Minibinder design against holo-[acyl-carrier-protein] synthase

The target is holo-[acyl-carrier-protein] synthase from Bacteroidota.

Target sequence: MIIGIGCDIVDHKISESLEWDSKPHTINRILSDEEMMLYDSHKTLNFIAGRFAAKEAILKCLGTGMQDGISLRQIQILKSEDGNPIVQLMGQAKQISDNMGVDAWHLSISHCASYSIAFAIAEKK

Starting binder sequence: SITAKVYPDPSIEDAQVGETFSILGIEFRVTERLRDRNGRPVLRAELVSENLTIEELVAELKRGMDEALAELKAEQAARAAQ

Backbone model:
Amino acid sequence: MIIGIGCDIVDHKISESLEWDSKPHTINRILSDEEMMLYDSHKTLNFIAGRFAAKEAILKCLGTGMQDGISLRQIQILKSEDGNPIVQLMGQAKQISDNMGVDAWHLSISHCASYSIAFAIAEKK
Amino acid sequence: SITAKVYPDPSIEDAQVGETFSILGIEFRVTERLRDRNGRPVLRAELVSENLTIEELVAELKRGMDEALAELKAEQAARAAQ
């Protein structure tokens, strides 16, 4: 059963004007500590913009957002040994997801030079 | 059939029960208009194309993403040429 579906697009021009990839405070608001380790090995605007789009898509699946005080750091996008994305929720984001009965996530992120786009599906098996 | 909750952008927020809308080229039909716990509009919808598995839906959405990016690139190039 699909509990939610979300999609989000990030224009890189906006990300560049806000200097997402060069300001530590901005990066720390978006990425968890574990994601910072992944970012350190592949420091690109695509990494940050893609994860922002993915996290917004995930929040849409859950019916919540940063306006509710949910930190984007509570949504971790890590990688399996096979390179597939893994969604790990923490804190209030995890609590909301668990209360909705979400037990599987499907996530995809894609880019071009000017945009990053993501969709997320929250599933209850 | 596959059903889902969708948080609409303004372009589909007013879709009525029985109307269709698209996410990344995939059609859904509105079955219910709701508000979440914070009063935000939500659409409950069913997939119009019956018999898709969730894996097939994921594949179709990935294809739709690539198409959406191609359209955004074309629009950007057209604006830059004006």
């Amino acid at each position: 059963m699909i509990i939610g579906i979300g999609c989000d697009i990030v224009d890189h021009k906006i990300s560049e004007s806000l200097e997402w990839d060069s300001k530590p405070h901005t990066i720390n608001r978006i990425l968890s500590d574990e994601e910072m380790m992944l970012y350190d090995s592949h420091k690109t605007l695509n990494f940050i913009a893609g994860r922002f789009a993915a996290k917004e898509a995930i929040l849409k699946c859950l019916g919540t957002g940063m306006q509710d005080g949910i930190s984007l750091r509570q949504i971790q996008i890590l990688k399996s040994e096979d390179g597939n994305p893994i969604v790990q929720l923490m804190g209030q984001a995890k609590q909301i997801s668990d209360n909705m009965g979400v037990d599987a996530w499907h996530l995809s992120i894609s880019h071009c030079a000017s945009y990053s786009i993501a969709f997320a599906i929250a599933e209850k098996k | 059939s596959i059903t889902a909750k969708v948080y609409p952008d303004p372009s589909i927020e007013d879709a009525q029960v029985g109307e269709t809308f698209s996410i990344l080229g995939i059609e859904f039909r509105v079955t219910e208009r709701l508000r979440d716990r914070n009063g935000r509009p939500v659409l409950r919808a069913e997939l119009v194309s019956e018999n898709l598995t969730i894996e097939e839906l994921v594949a179709e959405l990935k294809r739709g993403m690539d198409e959406a990016l191609a359209e955004l690139k074309a629009e950007q190039a057209a604006r830059a040429a004006q």

All structures and binding outcomes here are computed predictions, not measurements.

The first candidate changes the binder's L to I at position 24 and L to V at position 61. The predicted effect on binding is negative. Both residues still touch target F119, but loop residue 24 loses target C7 and helix residue 61 loses target I121. Binder V58, K62 and M65 also lose F119, suggesting that the β-branched replacements fit this hydrophobic patch less well.

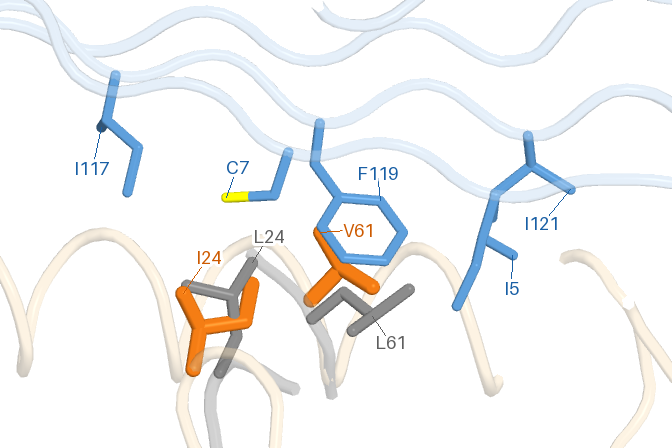
L to I at 24 and L to V at 61 near target C7, F119 and I121, with old side chains gray, new ones orange and target residues blue. Throughout, dashed lines are the polar contacts of just the one model drawn; the discussion ignores those that don't recur across predictions.

Swapping in V to W at position 6, R to E at 40 and R to K at 79 is expected to leave a much weaker binder. W6 rests against target I5, but binder K5 loses its backbone hydrogen bond there. R40 had a salt bridge to target D68, a hydrogen bond to the G63 backbone and contact with Q67. E40 keeps none, plausibly because D68 repels it. Position 79 makes no lasting contact either way.

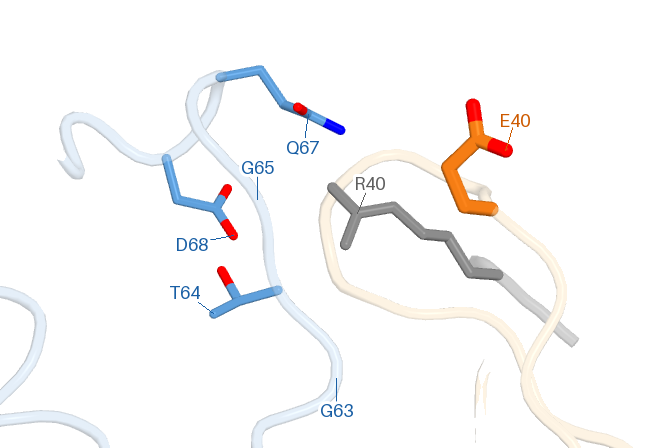
R to E at 40, with target G63, Q67 and D68.

Replacing R with Y at position 40, K with E at 62 and L with F at 72 reduces predicted affinity. On the helix, E62 adds a hydrogen bond to target S108, and F72 keeps the leucine's contacts with target I9 and Y115. Y40 only grazes target Q67, so losing the arginine's polar bonds is the likeliest cost.

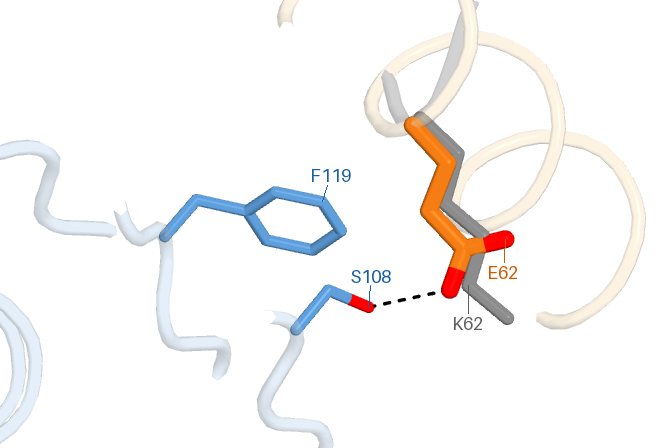
K to E at 62, with target S108 and F119.

Relative to the working design, still the starting sequence, Y to R at position 7, I to V at 54 and L to I at 61 make a far poorer binder in the model. R7 still meets target G63, and V54 keeps target H106 and E123. I61 loses target I121, as valine did, which suggests that leucine's shape matters here. Binder R40 also loses its hydrogen bond to G63.

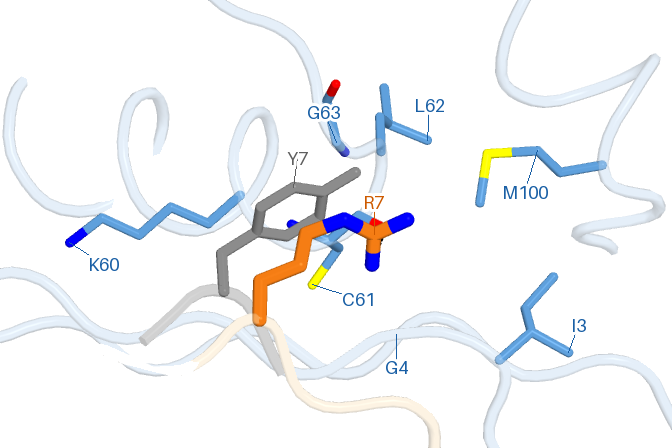
Y to R at 7, with target K60, C61, L62, G63 and M100.

The computed effect of F to A at position 28, R to N at 40 and M to F at 65 is strongly negative. The model cannot place this binder reliably, so its contacts are unknown. The original M65 lies across target S108, S110, I117, A118 and F119, where a rigid ring might not fit. Losing R40 or hollowing out the binder at F28 could matter as much.

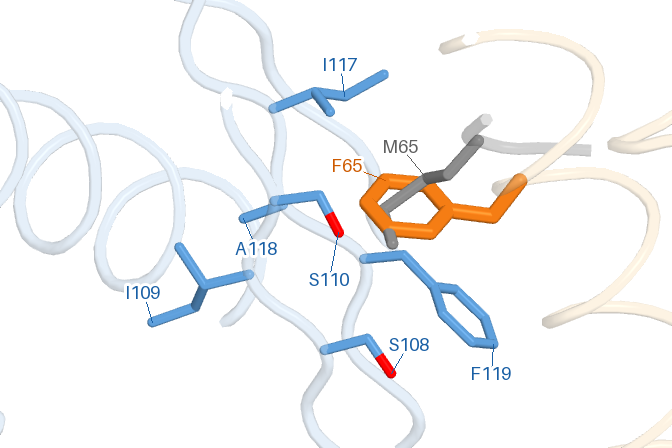
M to F at 65, with target S108, S110, I117 and F119.

Swapping in Y to A at position 7, L to I at 24 and I to K at 54 is predicted to weaken binding greatly. A7 touches target K60 instead of G63, and I24 this time keeps target C7 but loses F119. K54 forms a salt bridge with target E123, yet both it and binder V58 lose target H106. Binder R40 loses its bond to G63 too. One new charge pair apparently cannot offset these losses.

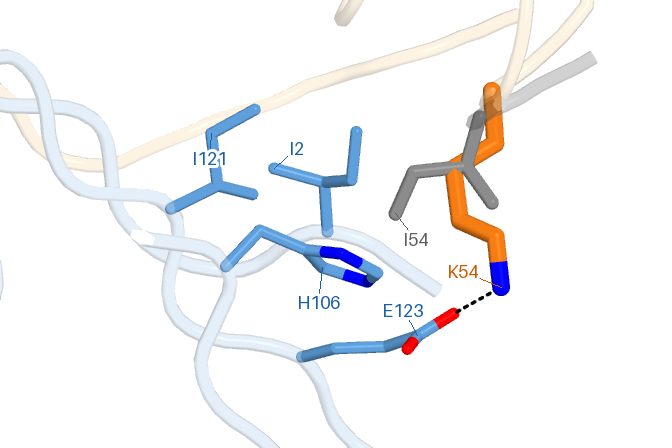
I to K at 54, with target H106 and E123.

The helix replacements L to M at position 57 and M to L at 65 lower predicted affinity. Residue 57 trades target I121 for target I2, while L65 keeps all the methionine's partners and adds target I109. Losing I121 may contribute, but the contacts do not clearly explain the result.

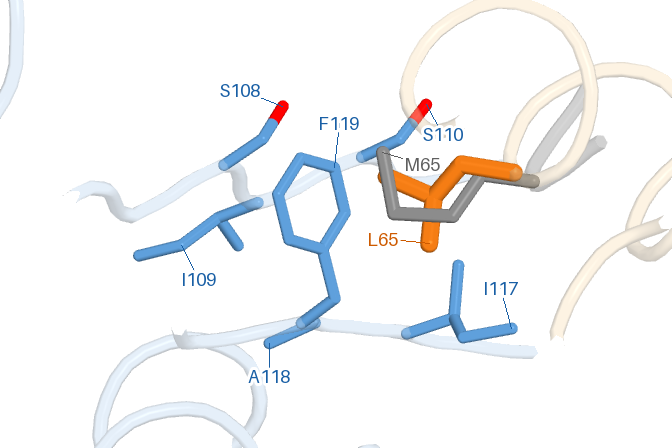
M to L at 65, with target S108, I109, S110, I117 and F119.

Relative to the working design, K to R at position 5 and K to E at 73 make a better predicted binder. The backbone hydrogen bond from strand residue 5 moves from target I5 to target I2, and E73 touches target C112 as the lysine did. Binder Y7 gains target L62 and binder L69 gains C112, though binder Q76 loses its hydrogen bond to target S114. The binder may be seating more snugly, but neither replacement can be credited alone. Both enter the working design.

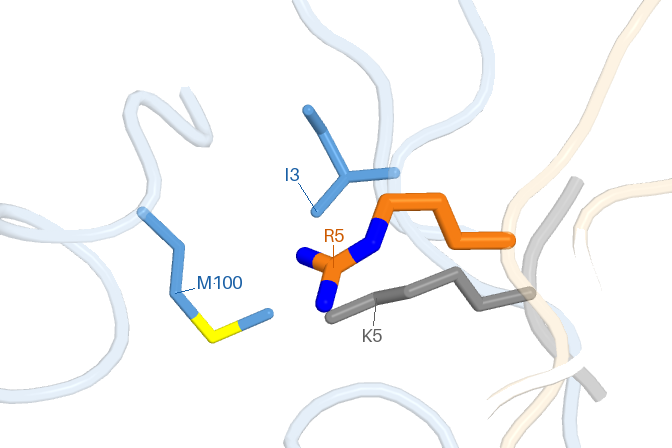
K to R at 5, with target I3 and M100.

The modelled effect of R to F at position 5 and L to Y at 57 is strongly negative. F5 keeps the backbone bond to target I2, adds one to target G4 and touches target M1 and I3. Y57 lies against target I2, I5 and I121, where the leucine had only glancing contact. These gains do not explain the decline, though the rings may crowd the target's N-terminal strand.

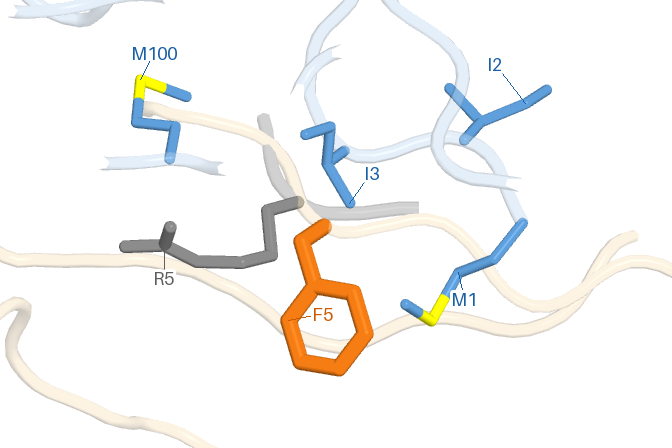
R to F at 5, with target M1, I2 and I3.

Swapping in Y to Q at position 7, I to N at 54 and L to K at 69 is expected to leave a much weaker binder. Q7 loses target L62 while gaining K60, and N54 hydrogen-bonds to target E123 but gives up H106. L69 spanned target S110, H111, C112, Y115 and I117, whereas K69 touches only C112. Polar side chains seem to be poor substitutes for this nonpolar packing.

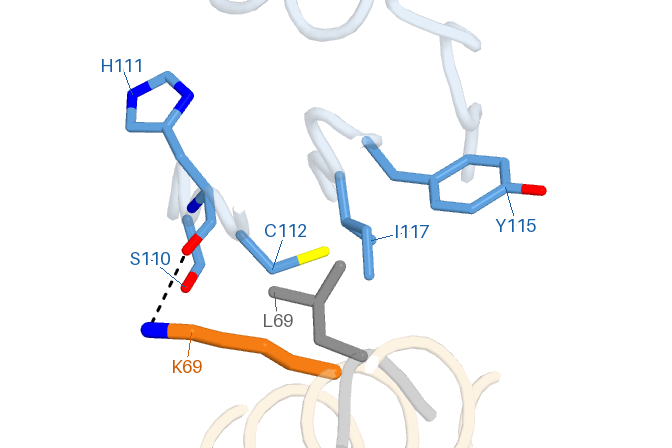
L to K at 69, with target S110, H111, C112, Y115 and I117.

Replacing T with V at position 3, N with R at 38 and I with V at 54 enhances predicted affinity. V3 only brushes the target, and V54 drops target I2 while keeping H106 and E123. In a binder loop, R38 reaches the backbone of target L62 with a hydrogen bond, where the asparagine had no stable contact. Binder Y7 also gains target C61 and M100, so a firmer hold on this region is a plausible cause. All three replacements are carried forward.

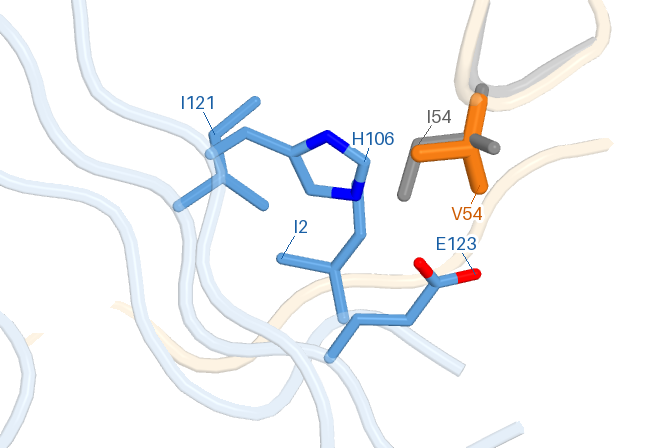
I to V at 54, with target I2, H106 and E123.

Relative to the new working design, R to Y at position 5 and L to V at 61 make a far poorer binder in the model. Y5 loses the backbone bond to target I2 and only skims the strand. V61 again falls short of target I121, and binder Y7 loses target C61 and M100. Both the strand pairing and the helix packing appear to loosen.

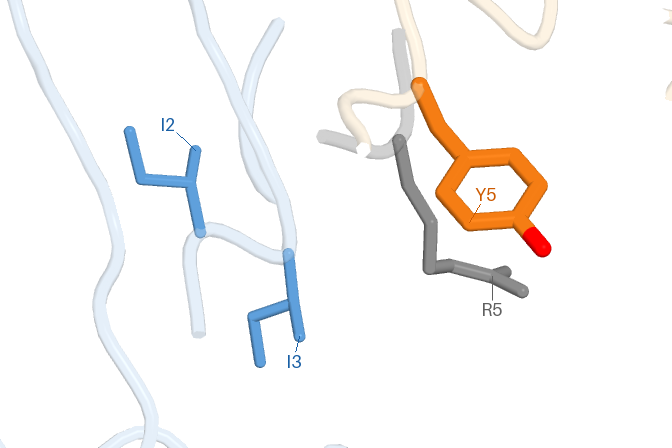
R to Y at 5, with target I2 and I3.

The predicted effect of A to L at position 4 and L to M at 69 is negative. L4 adds target I5, but its binder neighbor R5 loses target I3 and the backbone bond to target I2, perhaps because the added bulk displaces the strand. M69 keeps most of the leucine's contacts but loses target S110.

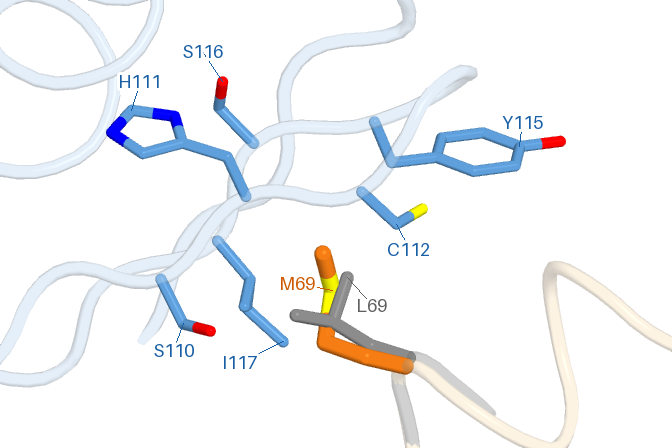
L to M at 69, with target S110, H111, C112, Y115 and I117.

Swapping in Y to F at position 7 and R to E at 38 is expected to leave a weaker binder. Without the hydroxyl, F7 still touches target C61, L62 and G63 but no longer M100. E38 has no lasting contact, which fits chemically: a carboxylate cannot donate the hydrogen bond that arginine offered the target L62 backbone.

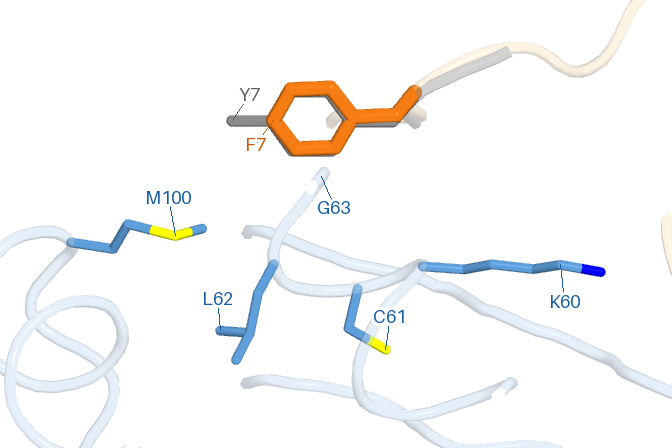
Y to F at 7, with target C61, L62, G63 and M100.

The replacements V to A at position 58, L to I at 61 and E to R at 73 sharply reduce predicted affinity. A58 loses target F119 and only grazes target H106 and I121. I61 again loses I121, and R73 hardly reaches target C112. Together, the changes at 58 and 61 probably leave the helix underpacked against the target's sheet.

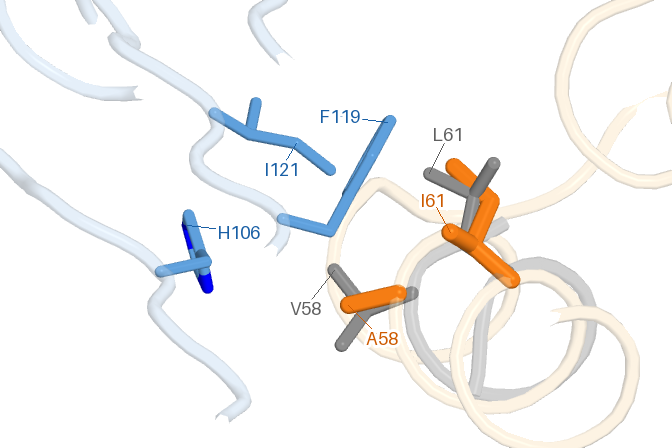
V to A at 58 and L to I at 61, with target H106, F119 and I121.

Relative to the working design, R to D at position 38, L to A at 72 and E to K at 73 make a poorer predicted binder. D38 loses the bond to target L62, A72 keeps target Y115 but not I9, and K73 leaves target C112. Binder Q76 also loses a hydrogen bond to Y115. Both the loop and the far end of the helix appear less well anchored.

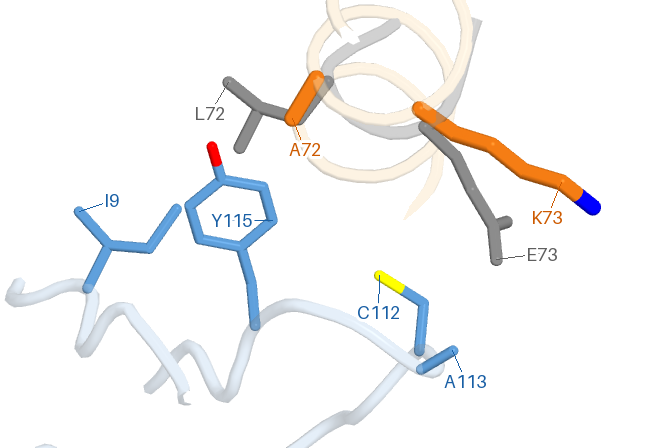
L to A at 72 and E to K at 73, with target I9, C112 and Y115.

The best design overall carries T to V at 3, K to R at 5, N to R at 38, I to V at 54 and K to E at 73. It is predicted to bind far better than the start, with a confidently modelled interface.

Final binder sequence: SIVARVYPDPSIEDAQVGETFSILGIEFRVTERLRDRRGRPVLRAELVSENLTVEELVAELKRGMDEALAELEAEQAARAAQ

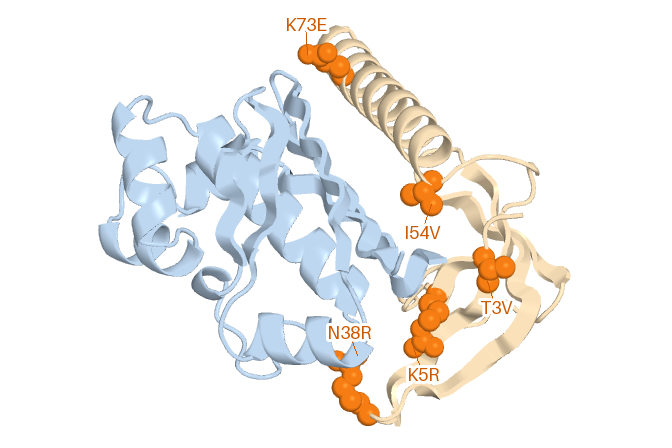
The final complex, with the target pale blue, the binder pale orange and side chains that differ from the start as orange spheres.

Because replacements came in groups, preferences at single positions are inferences. The predictions favor a binder helix with a largely nonpolar face: V54 and V58 at target H106, L61 bridging target F119 and I121, M65 across the sheet, L69 around target H111 and I117, and L72 at target I9 and Y115. Binder L24 adds packing on target C7 and F119. At the edges, they favor a small residue at 4, R5 with its backbone paired to the target's N-terminal strand, Y7 against target C61 to G63 and M100, and glutamate at 73. Arginines at 38 and 40 supply hydrogen bonds to the target backbone and, from 40, a salt bridge to target D68. The predictions argue against acidic residues at 38 or 40, aromatic rings at 5, β-branched residues at 24 or 61, polar residues at 54 or 69, and alanine at 58 or 72.